A tryptophan on a helix of the Mutator mutT protein from Providencia offers a broad aromatic surface to a binder. Here that binder is a nanobody, numbered sequentially along its chain, as is the target. Every structure and binding effect below is computed, not measured.

Target sequence: MAKFFPVKRQEEGKIMSNPQYVVVGVGVLITNRQGQILVGKRSSKHAPYWSIFGGHVDPGESFEACAIREIKEEIGIDITSPTVFGISNNVETFRQEGKHTVSICMHVEYNGTVAPQIMETDKCENLLWISPTDPLPEPHFEASRNAIDLWLTQRFYHQPI

Starting nanobody: QVQLQESGGGLVQPGGSLRLSCAASGSDISLLIFGWYRQDPGKGRELVALITSSGRKLYAGSVKGRFTISRDNAKNTVYLEMSSLKPEDTAVYYCNARRFVGGPNAENFWGQGTQVTVSS

A model of the two together, with the target as the first chain:
Amino acid sequence: MAKFFPVKRQEEGKIMSNPQYVVVGVGVLITNRQGQILVGKRSSKHAPYWSIFGGHVDPGESFEACAIREIKEEIGIDITSPTVFGISNNVETFRQEGKHTVSICMHVEYNGTVAPQIMETDKCENLLWISPTDPLPEPHFEASRNAIDLWLTQRFYHQPI
Amino acid sequence: QVQLQESGGGLVQPGGSLRLSCAASGSDISLLIFGWYRQDPGKGRELVALITSSGRKLYAGSVKGRFTISRDNAKNTVYLEMSSLKPEDTAVYYCNARRFVGGPNAENFWGQGTQVTVSS
């Protein structure tokens, strides 16, 4: 029987290196008036993957508040009234990296005058507006691909393999 | 204005193959997203496969590896090649075209459907 990463805490001399938890995050699919989606190229963890922006939900935080906070932190824009449109169960990322997230897929249209810019240069090295009908930039992060596909197909959920 | 007509359905034994065709007419056909959906009686339509204007393809997990969607813009025709057919693939198959404008209320066009029956 294959073991995944250890989750048990041990007493004296039997210290667990990492507990395993399923973590909830948001992935924010930001559109412009042309229907293009904003993605960024990762420059550290998950490099060189392309992805929509987002992050983990803090305890007590709503999905909407998380989306607003993470987008401001990562790309320096203020978004309003993001809405949930789907969920992604990121089991392939778990198989590859040992971290299991469930992504709440959120949408917002951004028409503000402030251009998105990289605020965390140690984590992201490029921004790109893409059409979801075109081939996605590769390599592309699982959670991001799933969110884009759910948006394109107008579905709430795709069963992972 | 887009009109869609499916053909190629029929009766086939398990393990068999069929090719469905969807003939499209109207303006801006090359810019549309096409999909194949299927429906059992009393249920909603289930996405089977989708192909974008650039040729990007998506498949339902239940058909991945067995079905192939393609489009021939010169003939304004979308195809679904179905292989290794199973009884659970039995359904009315509908062609869908969608004008993707990047927001809610995407305009959808539907064909009349073609019956696929997989039984021995």
């Amino acid at each position: 029987m294959a073991k995944f990463f250890p989750v048990k805490r041990q007493e004296e001399g039997k210290i667990m290196s990492n507990p395993q938890y399923v973590v909830v995050g948001v992935g924010v699919l930001i559109t412009n008036r042309q229907g293009q989606i904003l993605v960024g190229k990762r420059s550290s963890k998950h490099a060189p993957y392309w992805s929509i922006f987002g992050g983990h939900v803090d305890p007590g935080e709503s999905f909407e508040a998380c989306a607003i906070r993470e987008i401001k932190e990562e790309i320096g824009i203020d978004i309003t009234s993001p809405t949930v449109f789907g969920i992604s169960n990121n089991v392939e990322t778990f198989r590859q990296e040992g971290k299991h997230t469930v992504s709440i897929c959120m949408h917002v249209e951004y028409n503000g005058t402030v251009a998105p810019q990289i605020m965390e240069t140690d984590k992201c090295e490029n921004l790109l507006w893409i059409s979801p009908t075109d081939p996605l930039p590769e390599p592309h992060f699982e959670a991001s691909r799933n969110a884009i596909d759910l948006w394109l197909t107008q579905r709430f959920y795709h069963q992972p393999i | 204005q887009v009109q869609l007509q499916e053909s190629g359905g029929g009766l086939v034994q398990p393990g068999g193959s069929l090719r469905l065709s969807c003939a499209a007419s109207g303006s801006d056909i090359s810019l549309l997203i096409f999909g194949w959906y299927r429906q059992d009686p009393g249920k909603g339509r289930e996405l089977v496969a989708l192909i974008t204007s650039s040729g990007r393809k998506l498949y339902a997990g239940s058909v991945k590896g067995r079905f192939t969607i393609s489009r021939d813009n010169a003939k304004n025709t979308v195809y679904l090649e179905m292989s290794s057919l199973k009884p659970e693939d039995t359904a009315v198959y509908y062609c869908n075209a969608r004008r993707f404008v990047g927001g809610p209320n995407a305009e959808n066009f539907w064909g009349q459907g073609t019956q696929v029956t997989v039984s021995s």

The tryptophan is Trp151. The nanobody's CDR3 lays Phe100 against it, while CDR2 hydrogen-bonds to a target loop at Pro132 and Thr133 and forms a salt bridge from Arg56 to the helix's Asp149. Each candidate is built on, and compared with, the best design so far, called the parent sequence. Replacements are always in the nanobody.

The first candidate combines Ser53→Gln, Pro104→Arg and Asn108→Gln, for a predicted gain in affinity. In CDR3, Pro104 has no lasting target contact, whereas arginine reaches Trp151, a good partner for its flat, charged tip. In CDR2, the longer Gln53 turns a glancing touch on Thr133 into packing, while CDR3's Gln108 still only grazes Gln154. The credit cannot be divided, and all three enter the parent sequence.

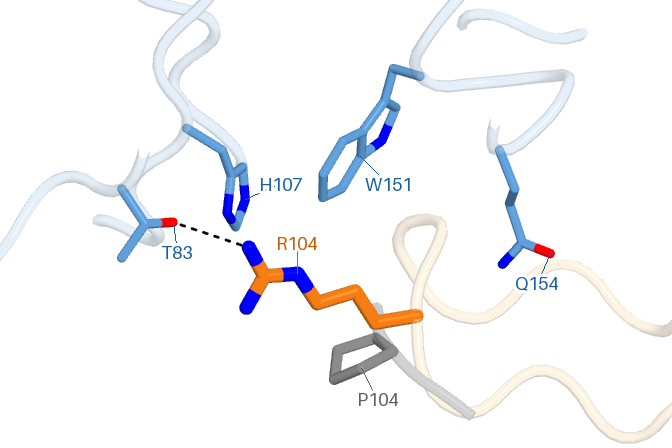
Pro104→Arg near Thr83, His107, Trp151 and Gln154, with the old side chain gray, the new one orange and target residues blue. Only one of the repeated predictions is pictured each time, with dashes for its possible hydrogen bonds; only those that persist from model to model count as bonds in the text.

Against this parent, Ile33→Glu with Ser54→Ala and Arg56→Lys is expected to lose heavily on binding. No reliable complex emerges, so only the old contacts can guide us. Glutamate puts a charge where CDR1's Ile33 rests on Thr133, alanine lacks the hydroxyl of Ser54, which now bonds to Asp134, and lysine shortens the reach toward Asp149. Any of these might contribute.

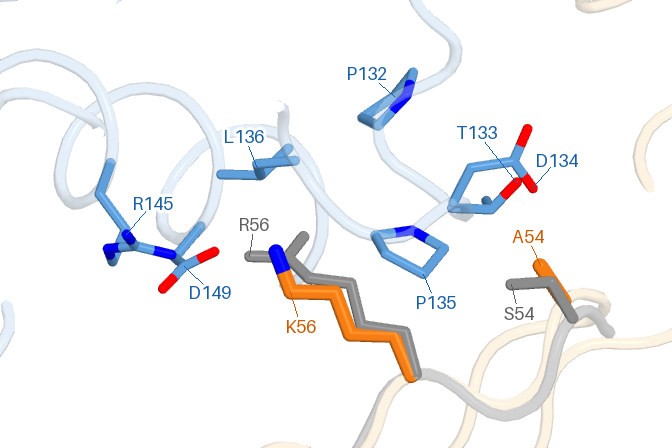
Arg56→Lys and Ser54→Ala laid onto the parent's pose, beside target residues Pro132 to Leu136 and Asp149.

Next the binder is altered by Ile33→Val, Arg56→Ala and Gly102→Leu. Its modelled grip is greatly loosened, and its position becomes uncertain. Alanine can supply neither Arg56's hydrogen bond to the Pro132 backbone nor its salt bridge. Valine also offers Thr133 less surface, and leucine adds bulk where CDR3 skims the target's Gly35 and Trp151.

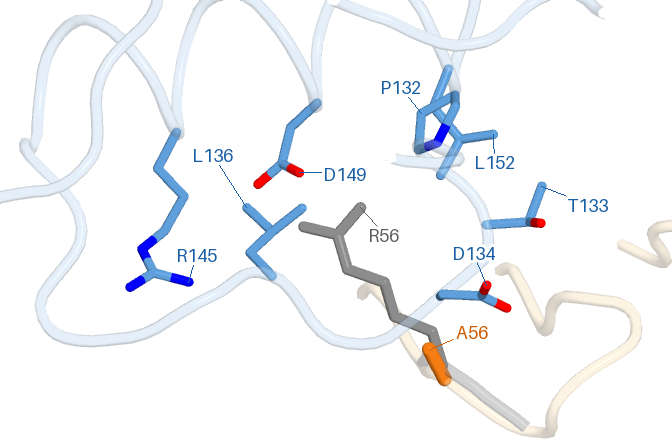
Arg56→Ala superimposed on the parent's pose, near Pro132, Leu136 and Asp149.

In simulations, the candidate with Thr52→Tyr, Arg56→Met and Arg98→Ser is predicted to bind far less favorably than the parent. It finds no convincing placement. All three original residues hydrogen-bond to target backbone: Thr52 at Thr133, Arg56 at Pro132 and CDR3's Arg98 at Leu152. Tyrosine may be too large, methionine is a poor donor, and serine is probably too short.

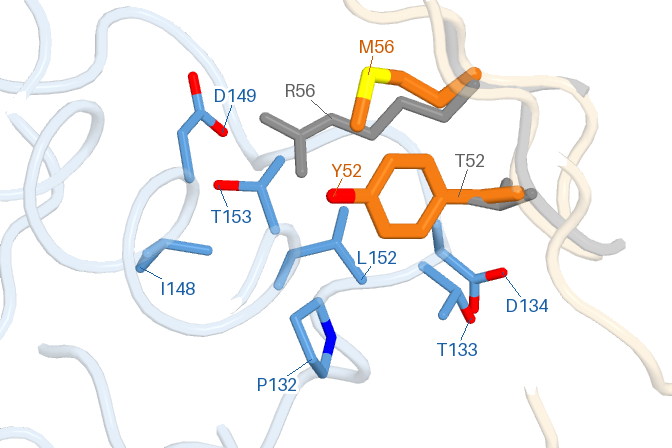
Arg56→Met and Thr52→Tyr set onto the parent's pose, with Pro132, Thr133 and Asp149.

With Leu58→Arg, Arg98→Tyr and Arg104→Met, predicted binding is sharply diminished. CDR2's Leu58 lies against Asp149, so arginine might seem a natural partner, yet the model cannot settle on a complex. The simultaneous removal of the arginines that meet Leu152 and Trp151 leaves the cause open.

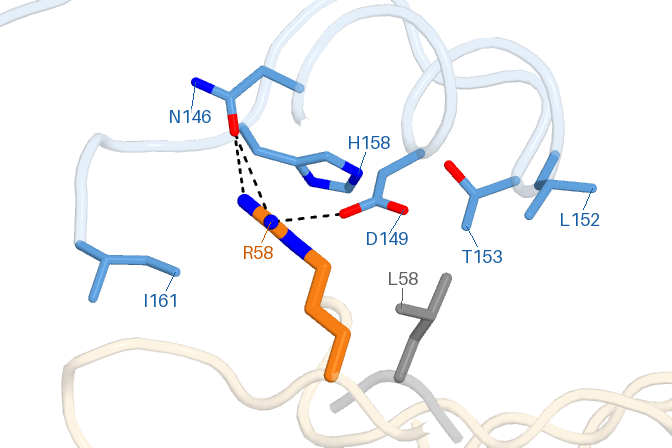
Leu58→Arg near Asp149, Leu152 and Thr153.

The combination of Ser54→Thr, Arg56→Val and Arg104→Glu brings a large predicted loss of affinity, with no dependable pose. Threonine keeps a hydroxyl but adds a branch close to the target loop, valine cannot pair with Asp149, and glutamate reverses the charge beside Trp151. Losing positive charge on both CDRs is a plausible cost.

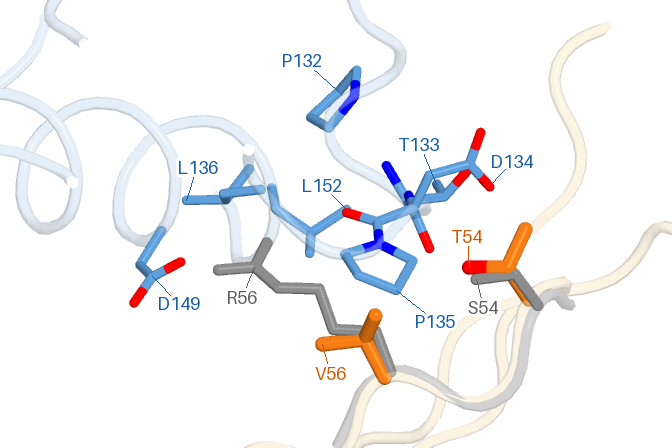
Arg56→Val and Ser54→Thr overlaid on the parent's pose, near Thr133, Asp134 and Asp149.

Against the parent, Leu58→Ile with Arg98→Lys and Asn105→Arg is expected to win on binding. Ile58 keeps the Asp149 contact and adds Leu152 and Thr153, suggesting that its branching suits the helix surface. Lys98 exchanges the bond to Leu152 for packing against Thr153 and Gln154. Arg105, replacing a CDR3 asparagine with no stable contact, lies on Trp151 and hydrogen-bonds to Gln154. Framework residues Tyr37 and Arg45 also gain hydrogen bonds, although Phe100 leaves Pro132 and Thr133. The three replacements are carried forward together.

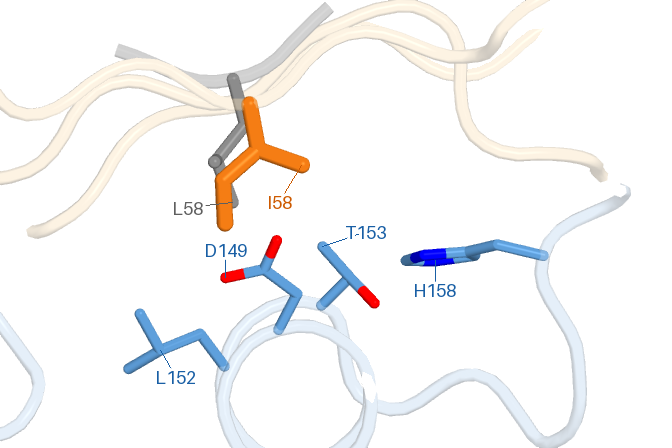
Leu58→Ile beside Asp149, Leu152, Thr153 and His158.

The binder then receives Ser54→Gly, Lys98→Arg and Phe100→Leu, and its computed grip is loosened. Arg98 bonds to the backbone of Leu152 and Thr153, but Leu100 gives up Trp151 and Leu152 and merely brushes Thr133. Gly54 loses serine's bond to Thr133, and the new framework bonds disappear. The missing aromatic ring is a reasonable suspect, though it is not tested alone.

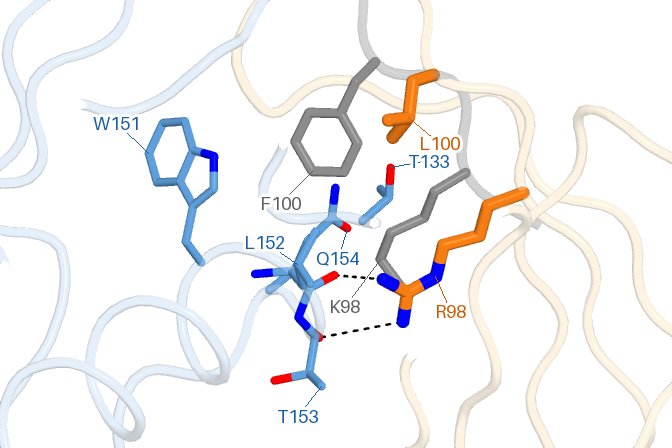
Lys98→Arg and Phe100→Leu, with Thr133 and the target stretch from Trp151 to Gln154.

The candidate with Ser54→Phe, Ile58→Asn and Gly103→Leu is modelled as binding much less favorably than the parent. Its placement is unresolved. Phenylalanine may crowd the Thr133 loop, and asparagine makes a hydrophobic helix contact polar. Leucine could also disturb CDR3, where the backbone of Gly103 bonds to the target's Thr31, Asn32 and His107.

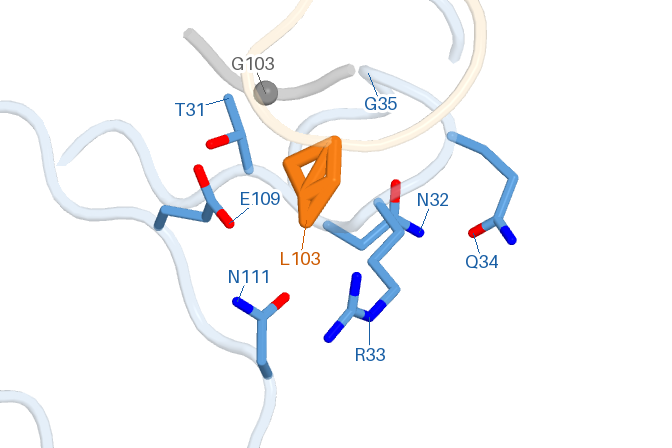
Gly103→Leu near target residues Thr31 to Gly35 and Glu109.

With Leu50→Arg alone, predicted binding is severely diminished, and no trustworthy complex remains. This time the responsible position is clear. CDR2's Leu50 sits against Thr153, and a long, charged side chain is probably hard to accommodate in that close contact.

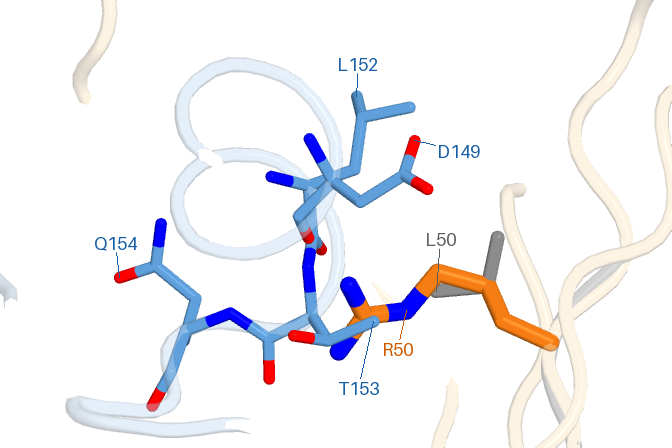
Leu50→Arg placed on the parent's pose, near Asp149, Leu152, Thr153 and Gln154.

Ile33→Tyr, Thr52→Asn and Ile58→Val together give a steep predicted drop in affinity. The first two change the shapes that meet Thr133, and the third trims the contact with Asp149, Leu152 and Thr153. Without a credible pose, crowding at the loop cannot be distinguished from a gap at the helix.

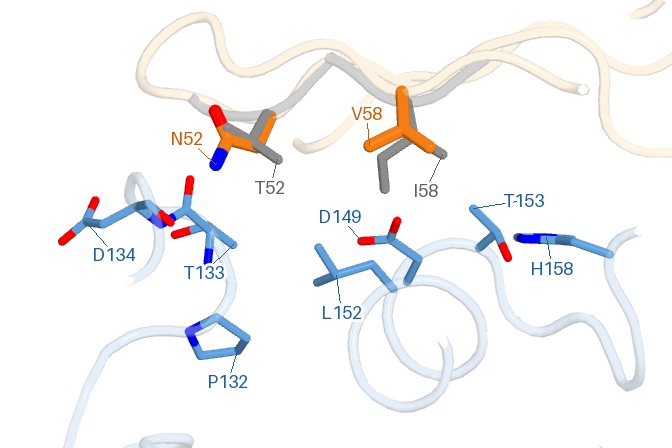
Thr52→Asn and Ile58→Val mapped onto the parent's pose, with Thr133, Asp149, Leu152 and Thr153.

Against the parent, Arg56→Lys on its own is expected to tie on binding. Lysine retains the bond to the Pro132 backbone and leans on Thr133, while giving up Leu136 and the Asp149 salt bridge. It also avoids arginine's closeness to the like-charged Arg145, which may offset the loss. The salt bridge thus appears dispensable, and lysine alone is unlikely to explain the second candidate's result. The parent keeps Arg56.

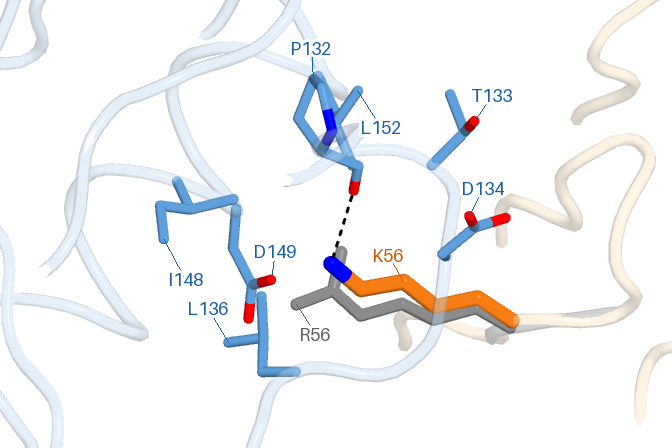
Arg56→Lys near Pro132, Thr133, Leu136 and Asp149.

The binder is now altered by Leu50→Tyr, Gly102→Gln and Gly103→Tyr. Its predicted grip is much weakened, with no clear docking arrangement. Tyrosine may overfill the space at Thr153, and CDR3 loses two flexible glycines next to the target's Asn32. These effects cannot be separated.

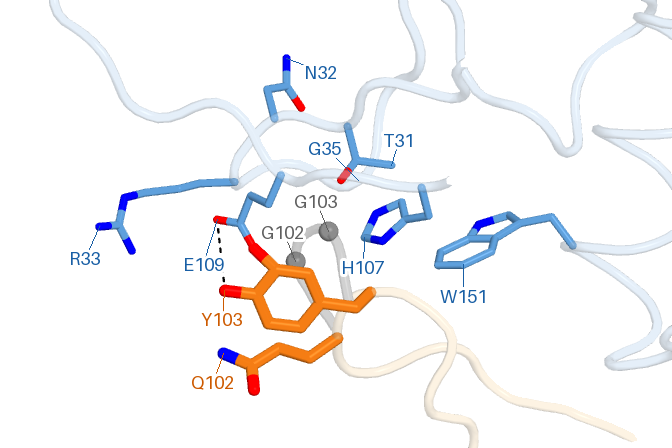
Gly103→Tyr and Gly102→Gln near the target's Thr31, Asn32, His107 and Trp151.

In simulations, the Gly103→Phe candidate is predicted to bind more favorably than the parent. Glycine's backbone bonds give way to a ring nestled among Leu29, Phe85 and His107, on the target's strands, and Trp151. Burying a phenyl group in this largely aromatic patch probably outweighs those bonds and the framework bonds from Tyr37 and Arg45, which also go. Elsewhere, Arg56 gains a bond to the Asp134 backbone and framework Lys64 reaches Ile161. This single replacement joins the parent sequence.

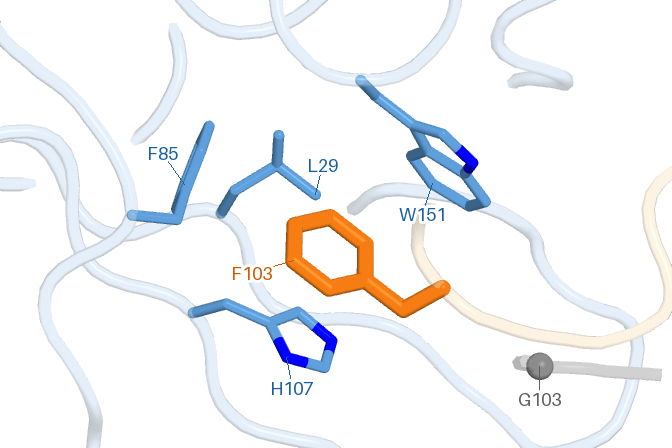
Gly103→Phe among Leu29, Phe85, His107 and Trp151, with the old binder laid onto the new pose.

With Ile58→Arg, Lys98→Tyr and Phe103→Tyr, computed binding is greatly diminished and the pose is in doubt. Charge replaces hydrophobic packing on the helix, a rigid ring replaces the lysine along Gln154, and a hydroxyl is added to the ring in the aromatic patch. Arg58 and Tyr98 also appeared together in an earlier losing candidate, so Tyr103 need not be the cause.

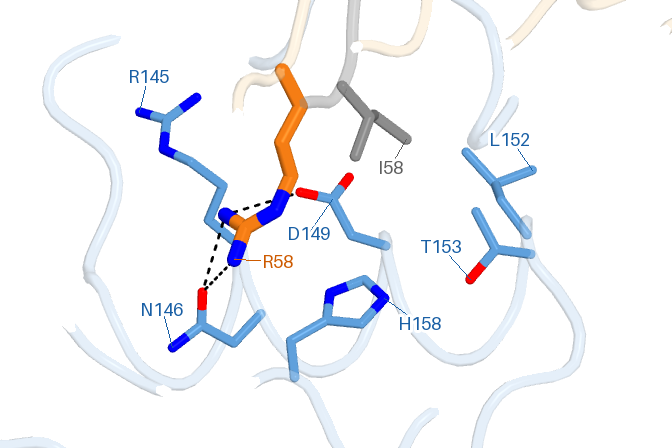
Ile58→Arg near Arg145, Asp149, Leu152 and Thr153.

Ser54→Gly by itself yields predicted parity in affinity. Glycine bonds to Thr133 through its own backbone, and Arg56 settles along Thr133, Asp134 and Pro135, though it loses its bond to Asp134. The serine hydroxyl therefore seems optional, which points toward the other replacements in the earlier candidate containing Gly54. The parent retains serine.

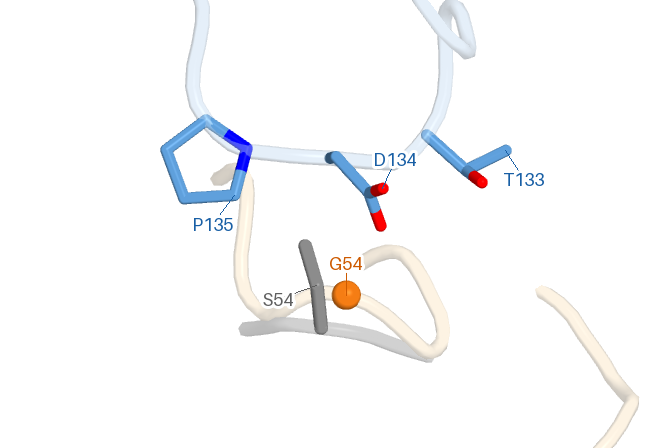
Ser54→Gly beside Thr133, Asp134 and Pro135.

Against the parent, Ile33→Leu is expected to draw level on binding. Leucine preserves the Thr133 contact and reaches Leu152, but the nanobody's Leu50 loses its own contact with Leu152. One hydrophobic contact seems simply to substitute for another, and Ile33 stays.

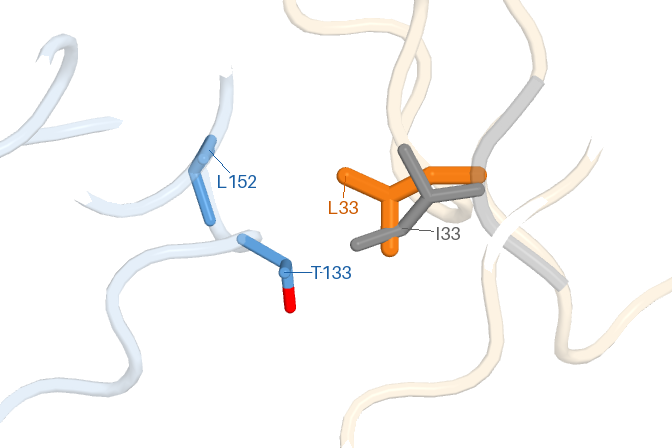
Ile33→Leu with Thr133 and Leu152.

The best design overall carries Ser53→Gln, Leu58→Ile, Arg98→Lys, Gly103→Phe, Pro104→Arg, Asn105→Arg and Asn108→Gln. It is predicted to bind far better than the starting nanobody, with a confidently modelled interface.

Final nanobody: QVQLQESGGGLVQPGGSLRLSCAASGSDISLLIFGWYRQDPGKGRELVALITQSGRKIYAGSVKGRFTISRDNAKNTVYLEMSSLKPEDTAVYYCNAKRFVGFRRAEQFWGQGTQVTVSS

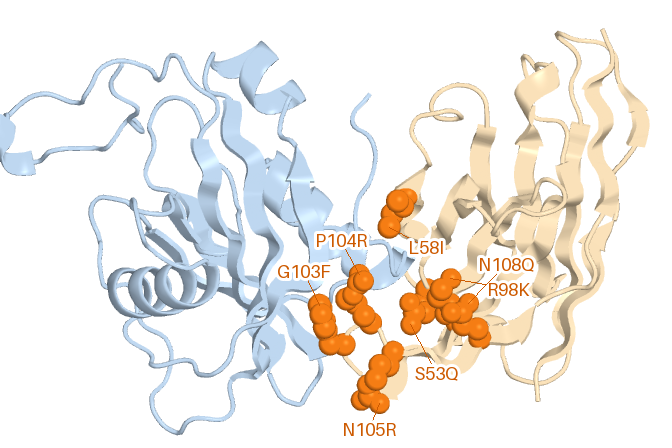
The whole final complex, with the target pale blue, the binder pale orange and side chains that differ from the start as orange spheres.

The predictions favor a binder that surrounds the target's Trp151 with large CDR3 side chains. Phenylalanine at 103, which also meets Leu29, Phe85 and His107, has the most direct support. Phe100 covers Trp151 and Leu152, and Arg104 lies against Phe85 and Trp151 while bonding to the backbone of Leu150 and Arg155. Lys98 and Gln108 engage Gln154. Arg105 has no clear contact in the final model, so its contribution is uncertain.

Along the helix at Leu152 and Thr153, the models favor aliphatic residues, namely leucine at binder positions 47 and 50 and isoleucine at 58. At the Thr133 loop, they favor isoleucine or leucine at 33, hydrogen bonds to the target backbone from Thr52 and a small serine or glycine at 54, and packing from Gln53. Position 56 suits a long, positive hydrogen-bond donor, either arginine or lysine.

The clearest thing to avoid is arginine at 50. Polar or charged residues at 58, uncharged ones at 56, tyrosine at 98 and bulky rings against the Thr133 loop are also disfavored by the predictions, though only in combinations that leave individual blame unsettled.